# Charge, Grease and Fit: Reshaping a Nanobody Against Pantoate–Beta-Alanine Ligase

The target is a pantoate–beta-alanine ligase from Bacillaceae, an enzyme of vitamin B5 synthesis; the chain used here may be only one domain of it. Structures and binding effects alike are computed estimates, and no experiment stands behind them.

Target sequence: MIENLNFPTVLRPIPTVREPEDLAKSSRNVNLSEQERQEAPLIYRALTEAKAMMEQGKRDQQAILAHVQSVIHQSQHAEIDYIELLSYPQLEALPTLKGQVILACAVKFERVRLIDNVLVDL

The binder is a nanobody, numbered here sequentially along its chain.

Starting binder sequence: QVQLVESGGGLVQAGGSLRLSCAASGITGIILFMAWYRQDPGKQRALVARINAAGRTHYDDSVKGRFTISRDNAKNTVHLQMNSLKPEDTAVYYCNAVEIGSRDDYWGQGTQVTVSS

Structure prediction before any mutation:
Amino acid sequence: MIENLNFPTVLRPIPTVREPEDLAKSSRNVNLSEQERQEAPLIYRALTEAKAMMEQGKRDQQAILAHVQSVIHQSQHAEIDYIELLSYPQLEALPTLKGQVILACAVKFERVRLIDNVLVDL
Amino acid sequence: QVQLVESGGGLVQAGGSLRLSCAASGITGIILFMAWYRQDPGKQRALVARINAAGRTHYDDSVKGRFTISRDNAKNTVHLQMNSLKPEDTAVYYCNAVEIGSRDDYWGQGTQVTVSS
């Protein structure tokens, strides 16, 4: 039996294209100013650095989320819409980090909102 | 392909109530959250309310205590109960959903809410 008939059995964000300066990306990238386009890769970097922290044993959720915030705030134009750290696939609040988790964020720029997420196996 | 269909908009007098509904179909992944945004002419869409998969909610300050967002995960449906409506609540309201495992989010076509004085 498939675990959940309303959802695919595989929900791992596979690193497909990570080309920070690639102008052929999605239509949402064309709405960024030149400076915002230079800053958009910070979102992916923040998430992957936080993933690496957790993979190396960091379990302090406040510190992990603060790191994500600090990396994104290097952008002059980014406003954080949300950062969420939840169990996967249950999508519940975690009292302690264990098992599989998802870290997701959305960041608002002047004319566009960008979203990204990473899965982490602990 | 995920599609979002809003319903429940309309004309109501100030102090009245409306209930907006948004049904999601074509889902192939897990929906991280669903939200309601509003759009005023010439402006970007602004968040009204958001509910994540764990049931945690967030409201714009202007609607706190008057609006309630709820989610039926089994039906992939989100609702916005709008009470004590004011003329400044007049806008087109859009449903938004974010799917895990991709960088896409989805928007409905919008539903007009008009609050007469």

The chosen site poses a mixed chemical problem. On one side, the target's strands display acidic Asp81 and Glu84 beside aromatic Tyr82. Next to them, a loop offers Tyr88, Pro89 and Leu91, which are largely nonpolar. Further along, basic Arg28 and Arg113 lie near greasy Ile115 and acidic Asp116. A binder must therefore pair charges of both signs while covering nonpolar surface between them.

The starting nanobody divides this work among its loops. In CDR1, Ile30 rests on target Leu91, while Leu32 and Phe33 cover Tyr82. In CDR2, Arg50 pairs with Asp81, Asn52 hydrogen-bonds to Glu84, Arg56 pairs with Glu84, and Ala53 touches Leu91. In CDR3, Ile100 reaches Tyr88, Leu91 and Ile102, Arg103 pairs with Asp116, and Asp104 and Asp105 both face Arg28, with Asp105 also pairing with Arg113. This design is the first "current lead", and each mutant below is compared with the lead of its moment.

## p.Arg103Leu/p.Asp105Gln

This CDR3 double mutant ranks worse than the current lead, which stays in place. Before the change, binder Arg103 forms a salt bridge with target Asp116, although target Arg18 is an unfavorable like charge nearby. Binder Asp105 pairs with Arg28 and Arg113 and touches Ile115. In the mutant, neither new side chain is placed with confidence. A likely reason is that both mutations remove charges that had opposite partners on the target.

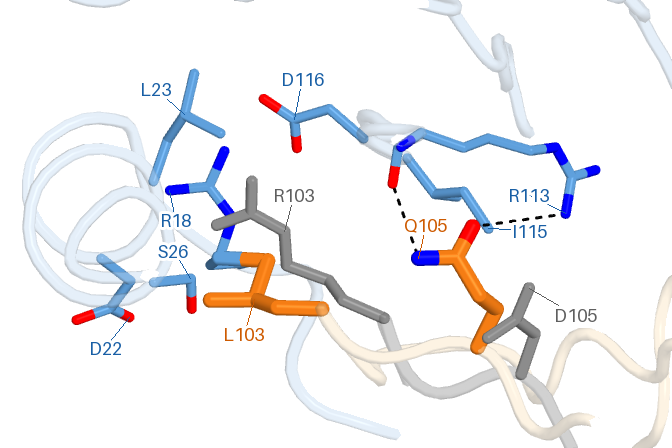
The p.Arg103Leu/p.Asp105Gln mutations near target Arg18, Arg113, Ile115 and Asp116, with the old side chains in gray, the new ones in orange and the target's residues in blue. In every panel, a dashed line is a polar contact in that particular model; only those that persist from model to model count as bonds in the text.

## p.Ile30Arg/p.Ile100Val

With one mutation in CDR1 and one in CDR3, this mutant ranks better and becomes the current lead. Binder Ile30 only covers target Leu91; Arg30 keeps that contact and its side chain adds a hydrogen bond to the backbone of Pro89. Val100, though smaller than Ile100, still touches Tyr88, Leu91 and Ile102. The binder shifts, and Asn96 loses its hydrogen bond to Arg113. The extra polar contact from Arg30 may help, but the two mutations are not separated.

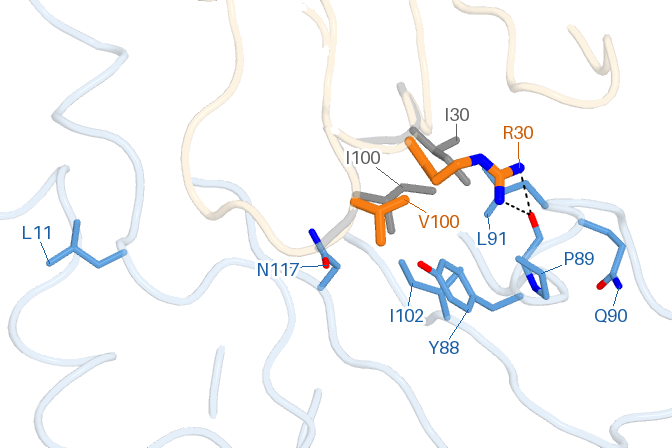
The p.Ile30Arg/p.Ile100Val mutations beside target Tyr88, Pro89, Leu91 and Ile102.

## p.Arg30Lys/p.Ser102Ile

The modelled interface is essentially unchanged by this pair, so the current lead stays. Binder Lys30 rests on target Pro89 and Leu91 but lacks the hydrogen bond that Arg30 makes to the Pro89 backbone. In CDR3, residue 102 only grazes Ile115 and Asn117, whether it is Ser or Ile. Lysine's long chain probably preserves enough of the contact with the loop.

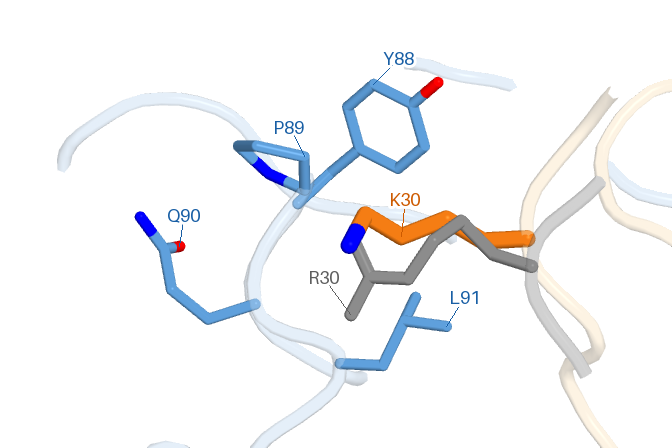
The p.Arg30Lys mutation over target Tyr88, Pro89, Gln90 and Leu91.

## p.Arg50Asn/p.Asp104Glu

This mutant ranks about level with the current lead, which is kept. In that lead, binder Arg50 lies on target Tyr82 and pairs with Glu84, whereas Asn50 has only slight contact with Asp81 and Tyr82. Asp104 gives up a salt bridge with Arg28, and Glu104 merely brushes Ile115. The binder also shifts: Tyr37 meets Asp81, Gln44 meets Lys108, and the backbone of Arg45 hydrogen-bonds to Lys108, while Val100 leaves Ile102. These new framework contacts may offset the lost charge pairs.

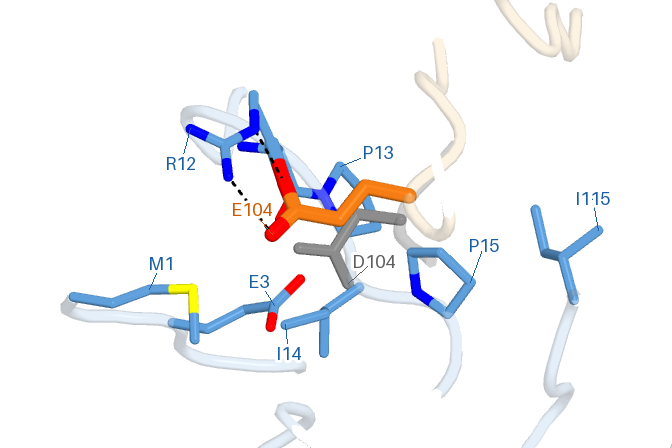
The p.Asp104Glu mutation near target Arg12, Pro13, Ile14 and Ile115.

## p.Asn52Ser/p.Asp105Asn

The modelled interface deteriorates, and the current lead stands. Binder Asn52 has only a light touch on target Leu86, and Ser52 has no steady contact at all. At position 105, Asn still rests on Ile115 but loses the salt bridges that Asp makes with Arg28 and Arg113. Tyr37 gains contact with Arg113 as the binder shifts. Asn is close to Asp in size but neutral, so the missing charge is a plausible cause.

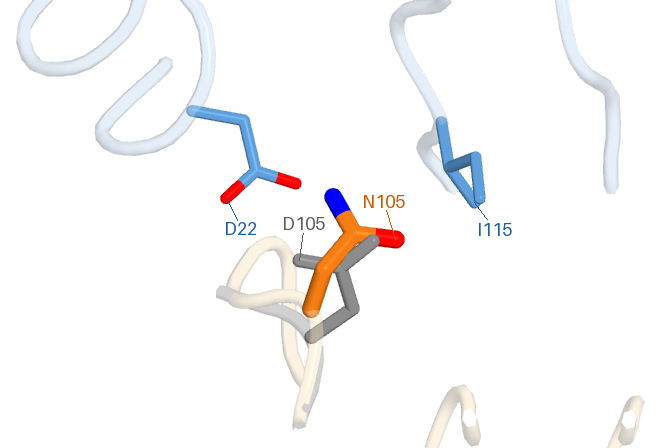
The p.Asp105Asn mutation near target Asp22 and Ile115, with the old binder laid onto the new pose.

## p.Arg50Tyr/p.Val100Tyr

Two tyrosines enter here, one in CDR2 and one in CDR3, and the mutant is predicted to bind more weakly than the current lead, which remains. Binder Tyr50 covers target Tyr82 and hydrogen-bonds to Glu84 in place of the salt bridge from Arg50. Tyr100 keeps Tyr88 and Ile102 but trades Leu91 for Leu119. The binder shifts, with Phe33 meeting Ala104, Tyr37 meeting Asp81 and Gln44 meeting Lys108. So many contacts survive or appear that they do not explain the decline.

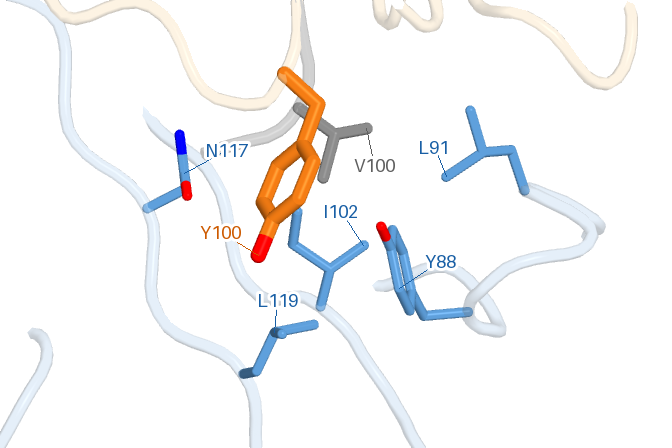
The p.Val100Tyr mutation among target Tyr88, Leu91, Ile102 and Leu119.

## p.Gly101Asp/p.Arg103Trp

This mutant ranks lower, so the current lead carries on. Binder Gly101 hydrogen-bonds through its backbone to target Asn117; Asp101 bonds to Tyr88 instead. Arg103 pairs with Asp116 and bonds to the backbone of Asp22, despite the nearby positive charge of Arg18. Trp103 only leans on Asp116 and Asn117. Asn96 regains a hydrogen bond to Arg113 in the shifted pose. Neutral Trp cannot replace Arg's charge pairing with Asp116, which may account for part of the loss.

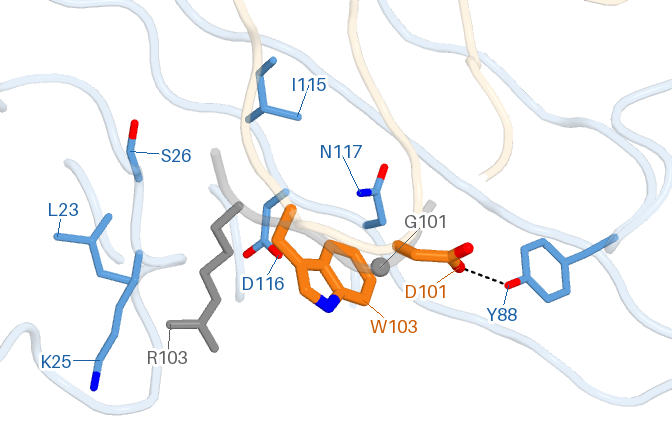
The p.Gly101Asp/p.Arg103Trp mutations near target Tyr88, Asp116 and Asn117.

## p.Arg30Ile/p.Gly101Met

Little changes in the prediction for this mutant, and the current lead is retained. Binder Ile30 loses the hydrogen bond to the target's Pro89 backbone but lies on Pro89 and Leu91. Met101 keeps the backbone hydrogen bond to Asn117 that Gly101 makes, and adds contact with Leu119. The nonpolar contacts of both new side chains probably compensate for the lost polar one. The result also cautions against crediting the earlier gain to Arg30 alone.

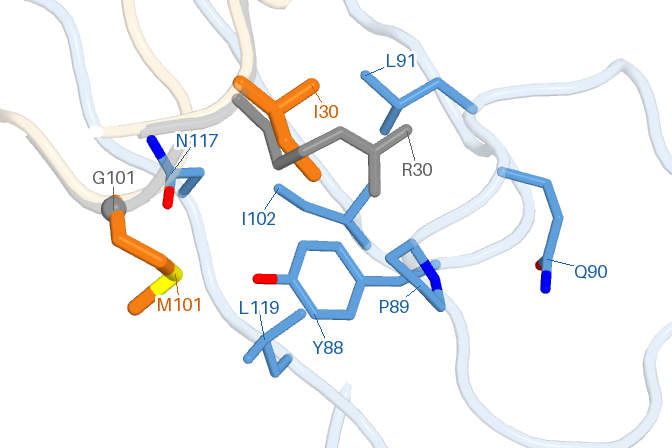
The p.Arg30Ile/p.Gly101Met mutations around target Pro89, Leu91, Asn117 and Leu119.

## p.Asp104Phe/p.Asp105Thr

Replacing both neighboring aspartates gives a mutant that ranks worse, and the current lead is unchanged. Binder Asp104 pairs with target Arg28, while Asp105 pairs with Arg28 and Arg113 and touches Ile115. Neither Phe104 nor Thr105 settles into a position the model trusts. Losing two negative charges opposite basic residues is a reasonable explanation, though this mutant cannot show which aspartate matters more.

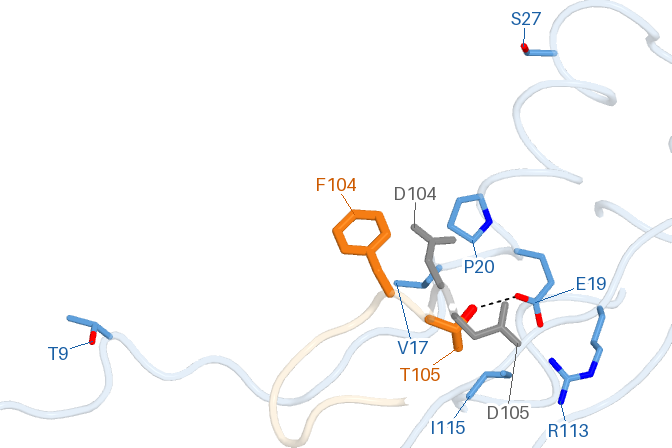
The p.Asp104Phe/p.Asp105Thr mutations near target Val17, Glu19, Arg113 and Ile115.

## p.Gly101Thr/p.Asp105Gly

The modelled interface deteriorates again relative to the current lead, which stays. Binder Thr101 loses the backbone hydrogen bond to target Asn117 and barely meets Leu11. Gly105 has no side chain with which to pair with Arg28 or Arg113, and its contact with Ile115 is faint. The loss of Asp105's charge is the simplest inference, but the change at 101 may contribute.

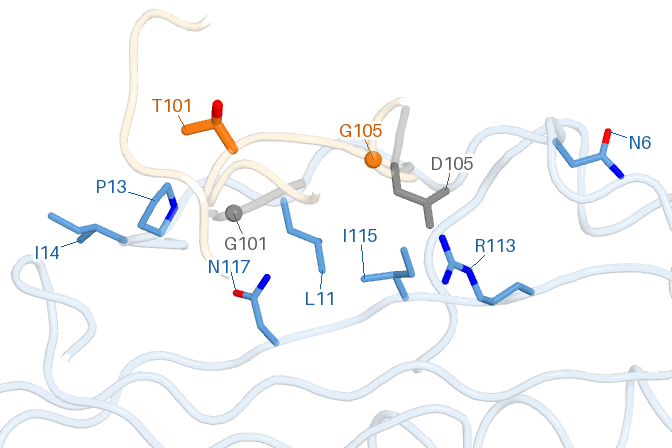
The p.Gly101Thr/p.Asp105Gly mutations near target Leu11, Arg113, Ile115 and Asn117.

## p.Ala53Trp/p.His58Asp

This CDR2 mutant ranks far better and takes over as the current lead. Binder Ala53 and Trp53 both touch target Leu91, while residue 58 has no steady target contact as either His or Asp. In the shifted pose, Arg50 meets Asp81, though it also comes near like-charged Arg113, and Asn96 regains its hydrogen bond to Arg113. Lost are Tyr37's bond to Asp81, Ala54's contact with Glu92 and Val100's with Ile102. Trp's large aromatic surface probably covers Leu91 better than Ala's single methyl group, although the mutations are not tested apart.

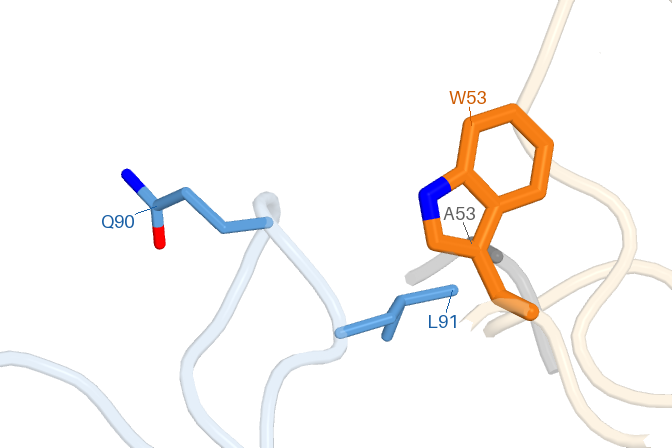
The p.Ala53Trp mutation over target Gln90 and Leu91.

## p.Ser102Arg/p.Asp105Trp

Against the new current lead, this mutant ranks far worse, so the lead holds. The backbone hydrogen bond from binder residue 102 to target Asn117 survives the change to Arg. Trp105 gains contact with Ala106, Arg113 and Ile115, and its side chain hydrogen-bonds to the Arg113 backbone, but both salt bridges of Asp105 vanish. Elsewhere, Arg30 loses its bond to the Gln90 backbone, Tyr37 its bond to Arg113, and Arg50 its contact with Asp81. More surface at 105 apparently does not make up for the missing negative charge.

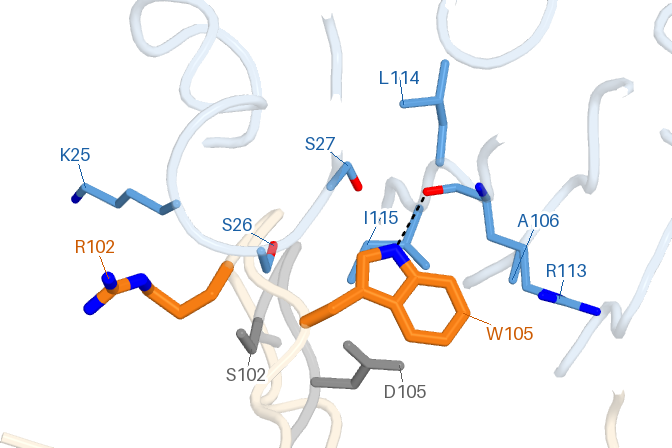
The p.Ser102Arg/p.Asp105Trp mutations near target Ala106, Arg113 and Ile115.

## p.Phe33Val/p.Asn52Phe

One aromatic side chain leaves CDR1 and another enters CDR2. This mutant is predicted to bind more tightly and becomes the current lead. Binder Phe33 covers target Tyr82 and Glu84; the smaller Val33 keeps only Tyr82. Asn52 hydrogen-bonds to Glu84, whereas Phe52 lies against both Tyr82 and Glu84. Leu32 gains Tyr82, Ala54 regains Glu92, and Arg50 is no longer close to Arg113. Phe52's aromatic surface probably suits Tyr82, but the pair must share the credit.

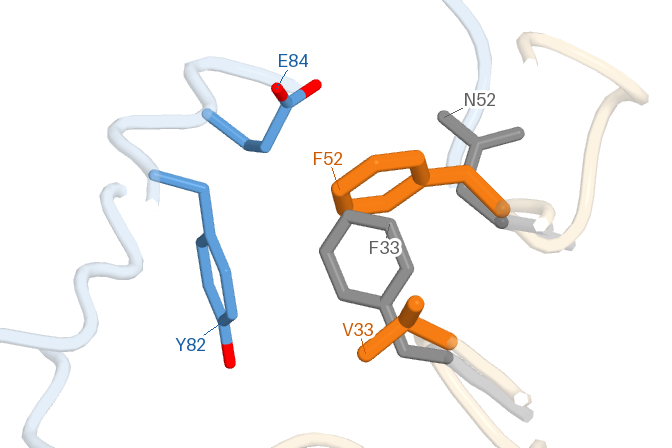
The p.Phe33Val/p.Asn52Phe mutations at target Tyr82 and Glu84.

## p.Leu32Val/p.Phe52Tyr

These two conservative-looking mutations give a mutant that ranks far lower than the current lead, which is retained. Binder Leu32 rests on target Tyr82, but Val32 turns to Leu91. Tyr52 keeps Glu84 and loses Tyr82. As the pose shifts, Arg50 again nears like-charged Arg113, and Gly101 loses its backbone bond to Asn117. Reduced nonpolar cover over Tyr82 is a likely contributor, with either mutation possibly to blame.

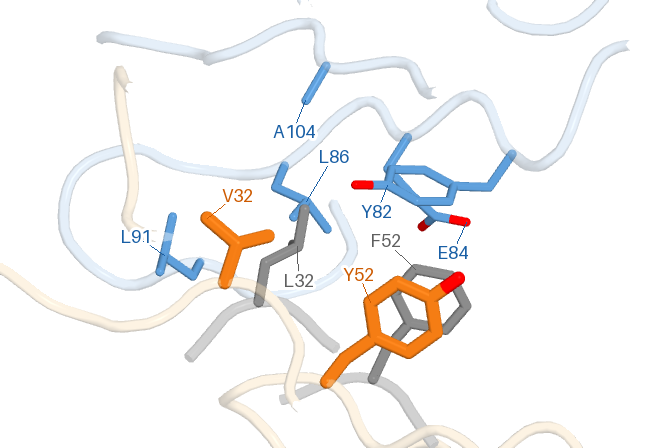
The p.Leu32Val/p.Phe52Tyr mutations near target Tyr82, Glu84 and Leu91.

## p.Val33Tyr/p.Phe52His

The modelled interface deteriorates greatly, leaving the current lead in place. Binder Tyr33 keeps target Tyr82 and adds hydrogen bonds to Tyr82 and Arg113. His52, however, scarcely meets Glu84 and no longer covers Tyr82. The shifted binder also loses Leu32's contact with Tyr82 and Arg50's hydrogen bond to the Asp81 backbone, while gaining minor contacts around Pro89, Leu91 and Ile102. The more polar His is probably a poorer cover for Tyr82 than Phe, and the new bonds from Tyr33 do not rescue the mutant.

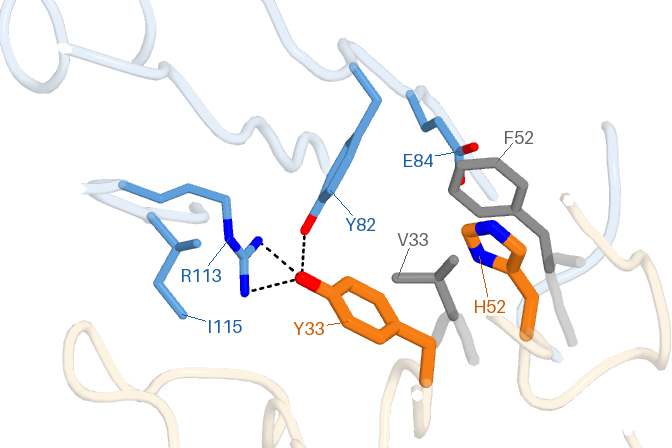
The p.Val33Tyr/p.Phe52His mutations near target Tyr82, Glu84 and Arg113.

## p.Ser102Gln/p.Asp104Phe

This mutant ranks about the same as the current lead, which stays. Binder Gln102 preserves the backbone hydrogen bond to target Asn117. In this lead Asp104 only skims Arg28 and Ile115, and Phe104 only skims Ile115. The pose shifts and Gly101 loses its backbone bond to Asn117. With little contact at 104 to lose, a small effect is unsurprising. Since Phe104 is tolerated here, the earlier decline with Thr105 may owe more to position 105, though the background differs.

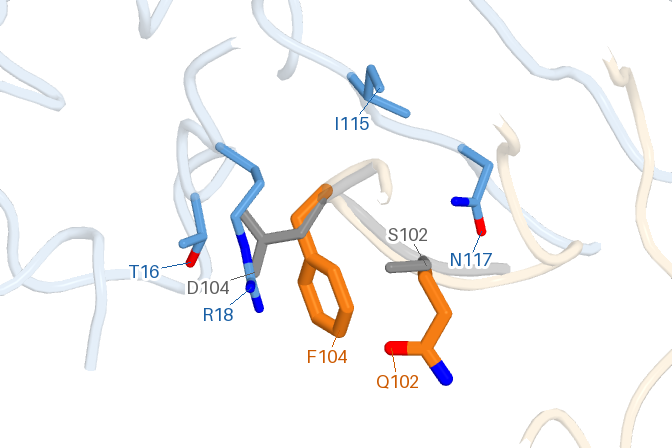
The p.Ser102Gln/p.Asp104Phe mutations near target Arg18, Ile115 and Asn117, with the old binder laid onto the new pose.

## p.Arg50Met/p.Gly101Asn

This mutant is predicted to bind far more weakly, and the current lead remains. Binder Arg50 now pairs with target Asp81, bonds to its backbone and lies on Tyr82; Met50 keeps only Tyr82. Asn101 exchanges the backbone bond to Asn117 for contact and a hydrogen bond with Tyr88. Met cannot pair with Asp81, a plausible source of the loss. The earlier Asn50 mutant held level, but there Arg50 was paired with Glu84 in a different pose, so the value of this charge seems to depend on context.

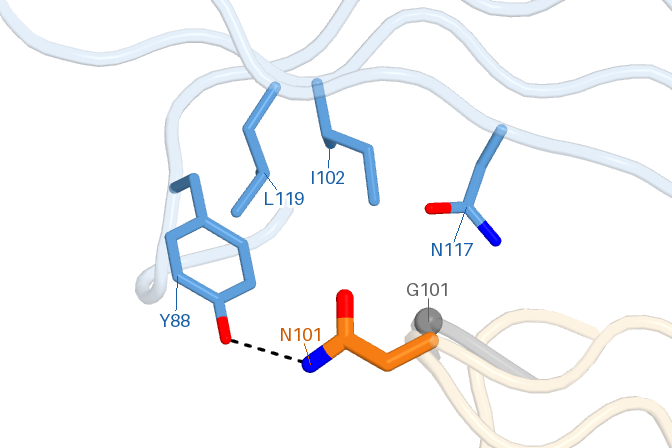
The p.Gly101Asn mutation near target Tyr88, Ile102, Asn117 and Leu119.

## p.Ala54Asn/p.Asp105Gln

Here the mutant ranks far worse, and the current lead is kept. Binder Ala54 touches target Glu92, while Asn54 finds no steady partner. Gln105 retains contact with Ile115 and a hydrogen bond to Arg113, yet has no salt bridge to Arg113 or Arg28. In the shifted pose, Arg50 returns to the neighborhood of Arg113. Gln's neutrality probably matters at 105, but the loss at 54 may add to the damage.

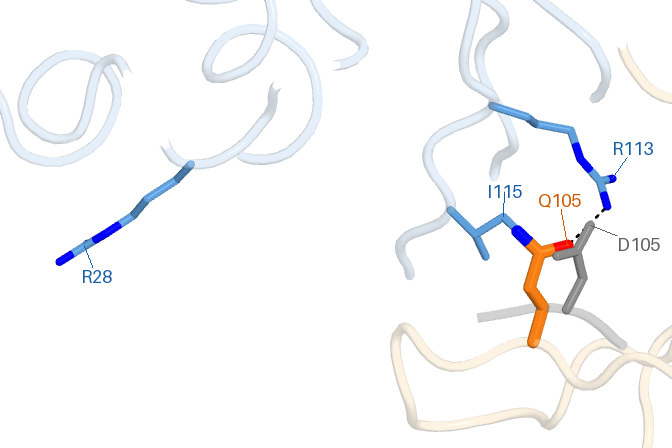
The p.Asp105Gln mutation near target Arg28, Arg113 and Ile115.

## p.Val100Phe/p.Asp105Glu

Even with the negative charge retained, this mutant ranks worse than the current lead, which stands. Binder Phe100 touches target Tyr88 and Leu91, just as Val100 does. Glu105 keeps Arg113 and Ile115 but loses Arg28. Leu32 gains Leu91, while Arg50 and Arg103 each move close to a target arginine, Arg113 and Arg18 respectively. Glu's extra length may fit less well between the two basic partners, though bulk at 100 could also contribute.

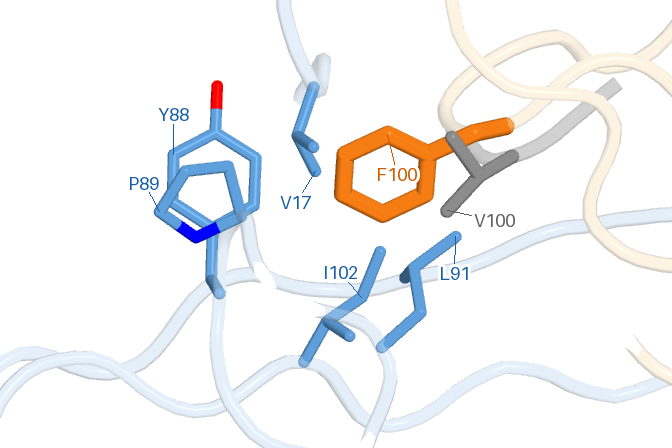
The p.Val100Phe mutation near target Tyr88, Leu91 and Ile102.

## The Best Design

The last current lead is the p.Phe33Val/p.Asn52Phe mutant, which also carries Arg30, Trp53, Asp58 and Val100 from earlier steps. It ranks far better than the starting design, and its modelled interface is confident.

Final binder sequence: QVQLVESGGGLVQAGGSLRLSCAASGITGRILVMAWYRQDPGKQRALVARIFWAGRTDYDDSVKGRFTISRDNAKNTVHLQMNSLKPEDTAVYYCNAVEVGSRDDYWGQGTQVTVSS

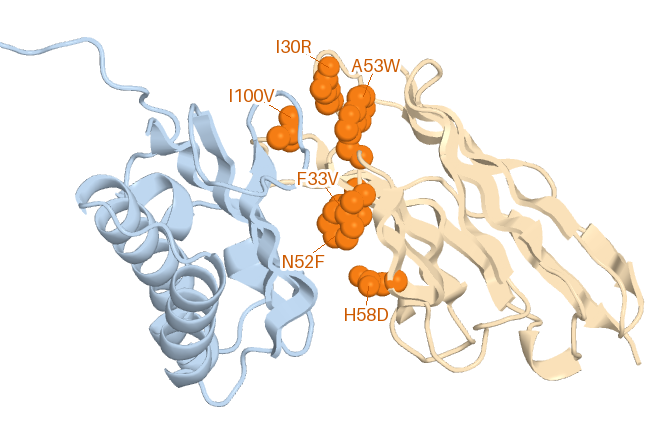
The whole final complex, with the target in pale blue, the binder in pale orange and the side chains that differ from the start as orange spheres.

## What This Target Wants From a Binder

The predictions favor an acidic side chain at binder position 105, specifically Asp, facing target Arg28 and Arg113 beside Ile115. Every replacement tried there, whether neutral, large, absent or the longer Glu, comes with a decline. Each was paired with another mutation, so the evidence is consistent rather than isolated.

Around target Tyr82, they favor nonpolar cover: Phe at 52, Leu at 32 and compact Val at 33. Tyr or His at 52 accompanies a large loss, always alongside a second change. Over target Leu91, a broad aromatic Trp at 53 accompanies the largest single gain, while Val at 100 appears preferable to Tyr or Phe.

Basic side chains suit the acidic spots. Arg50 faces Asp81 in the final pose, where its loss looks costly, although an earlier pose tolerated Asn. Replacing Arg103, near Asp116, coincides with declines both times. Positions 30, 102 and 104 look more forgiving, since several changes there leave the prediction level.

What to avoid, then, is removing a charge that has an opposite partner, adding polarity over Tyr82, or assuming that more contacts mean a better design. Several mutants gain contacts and still rank lower.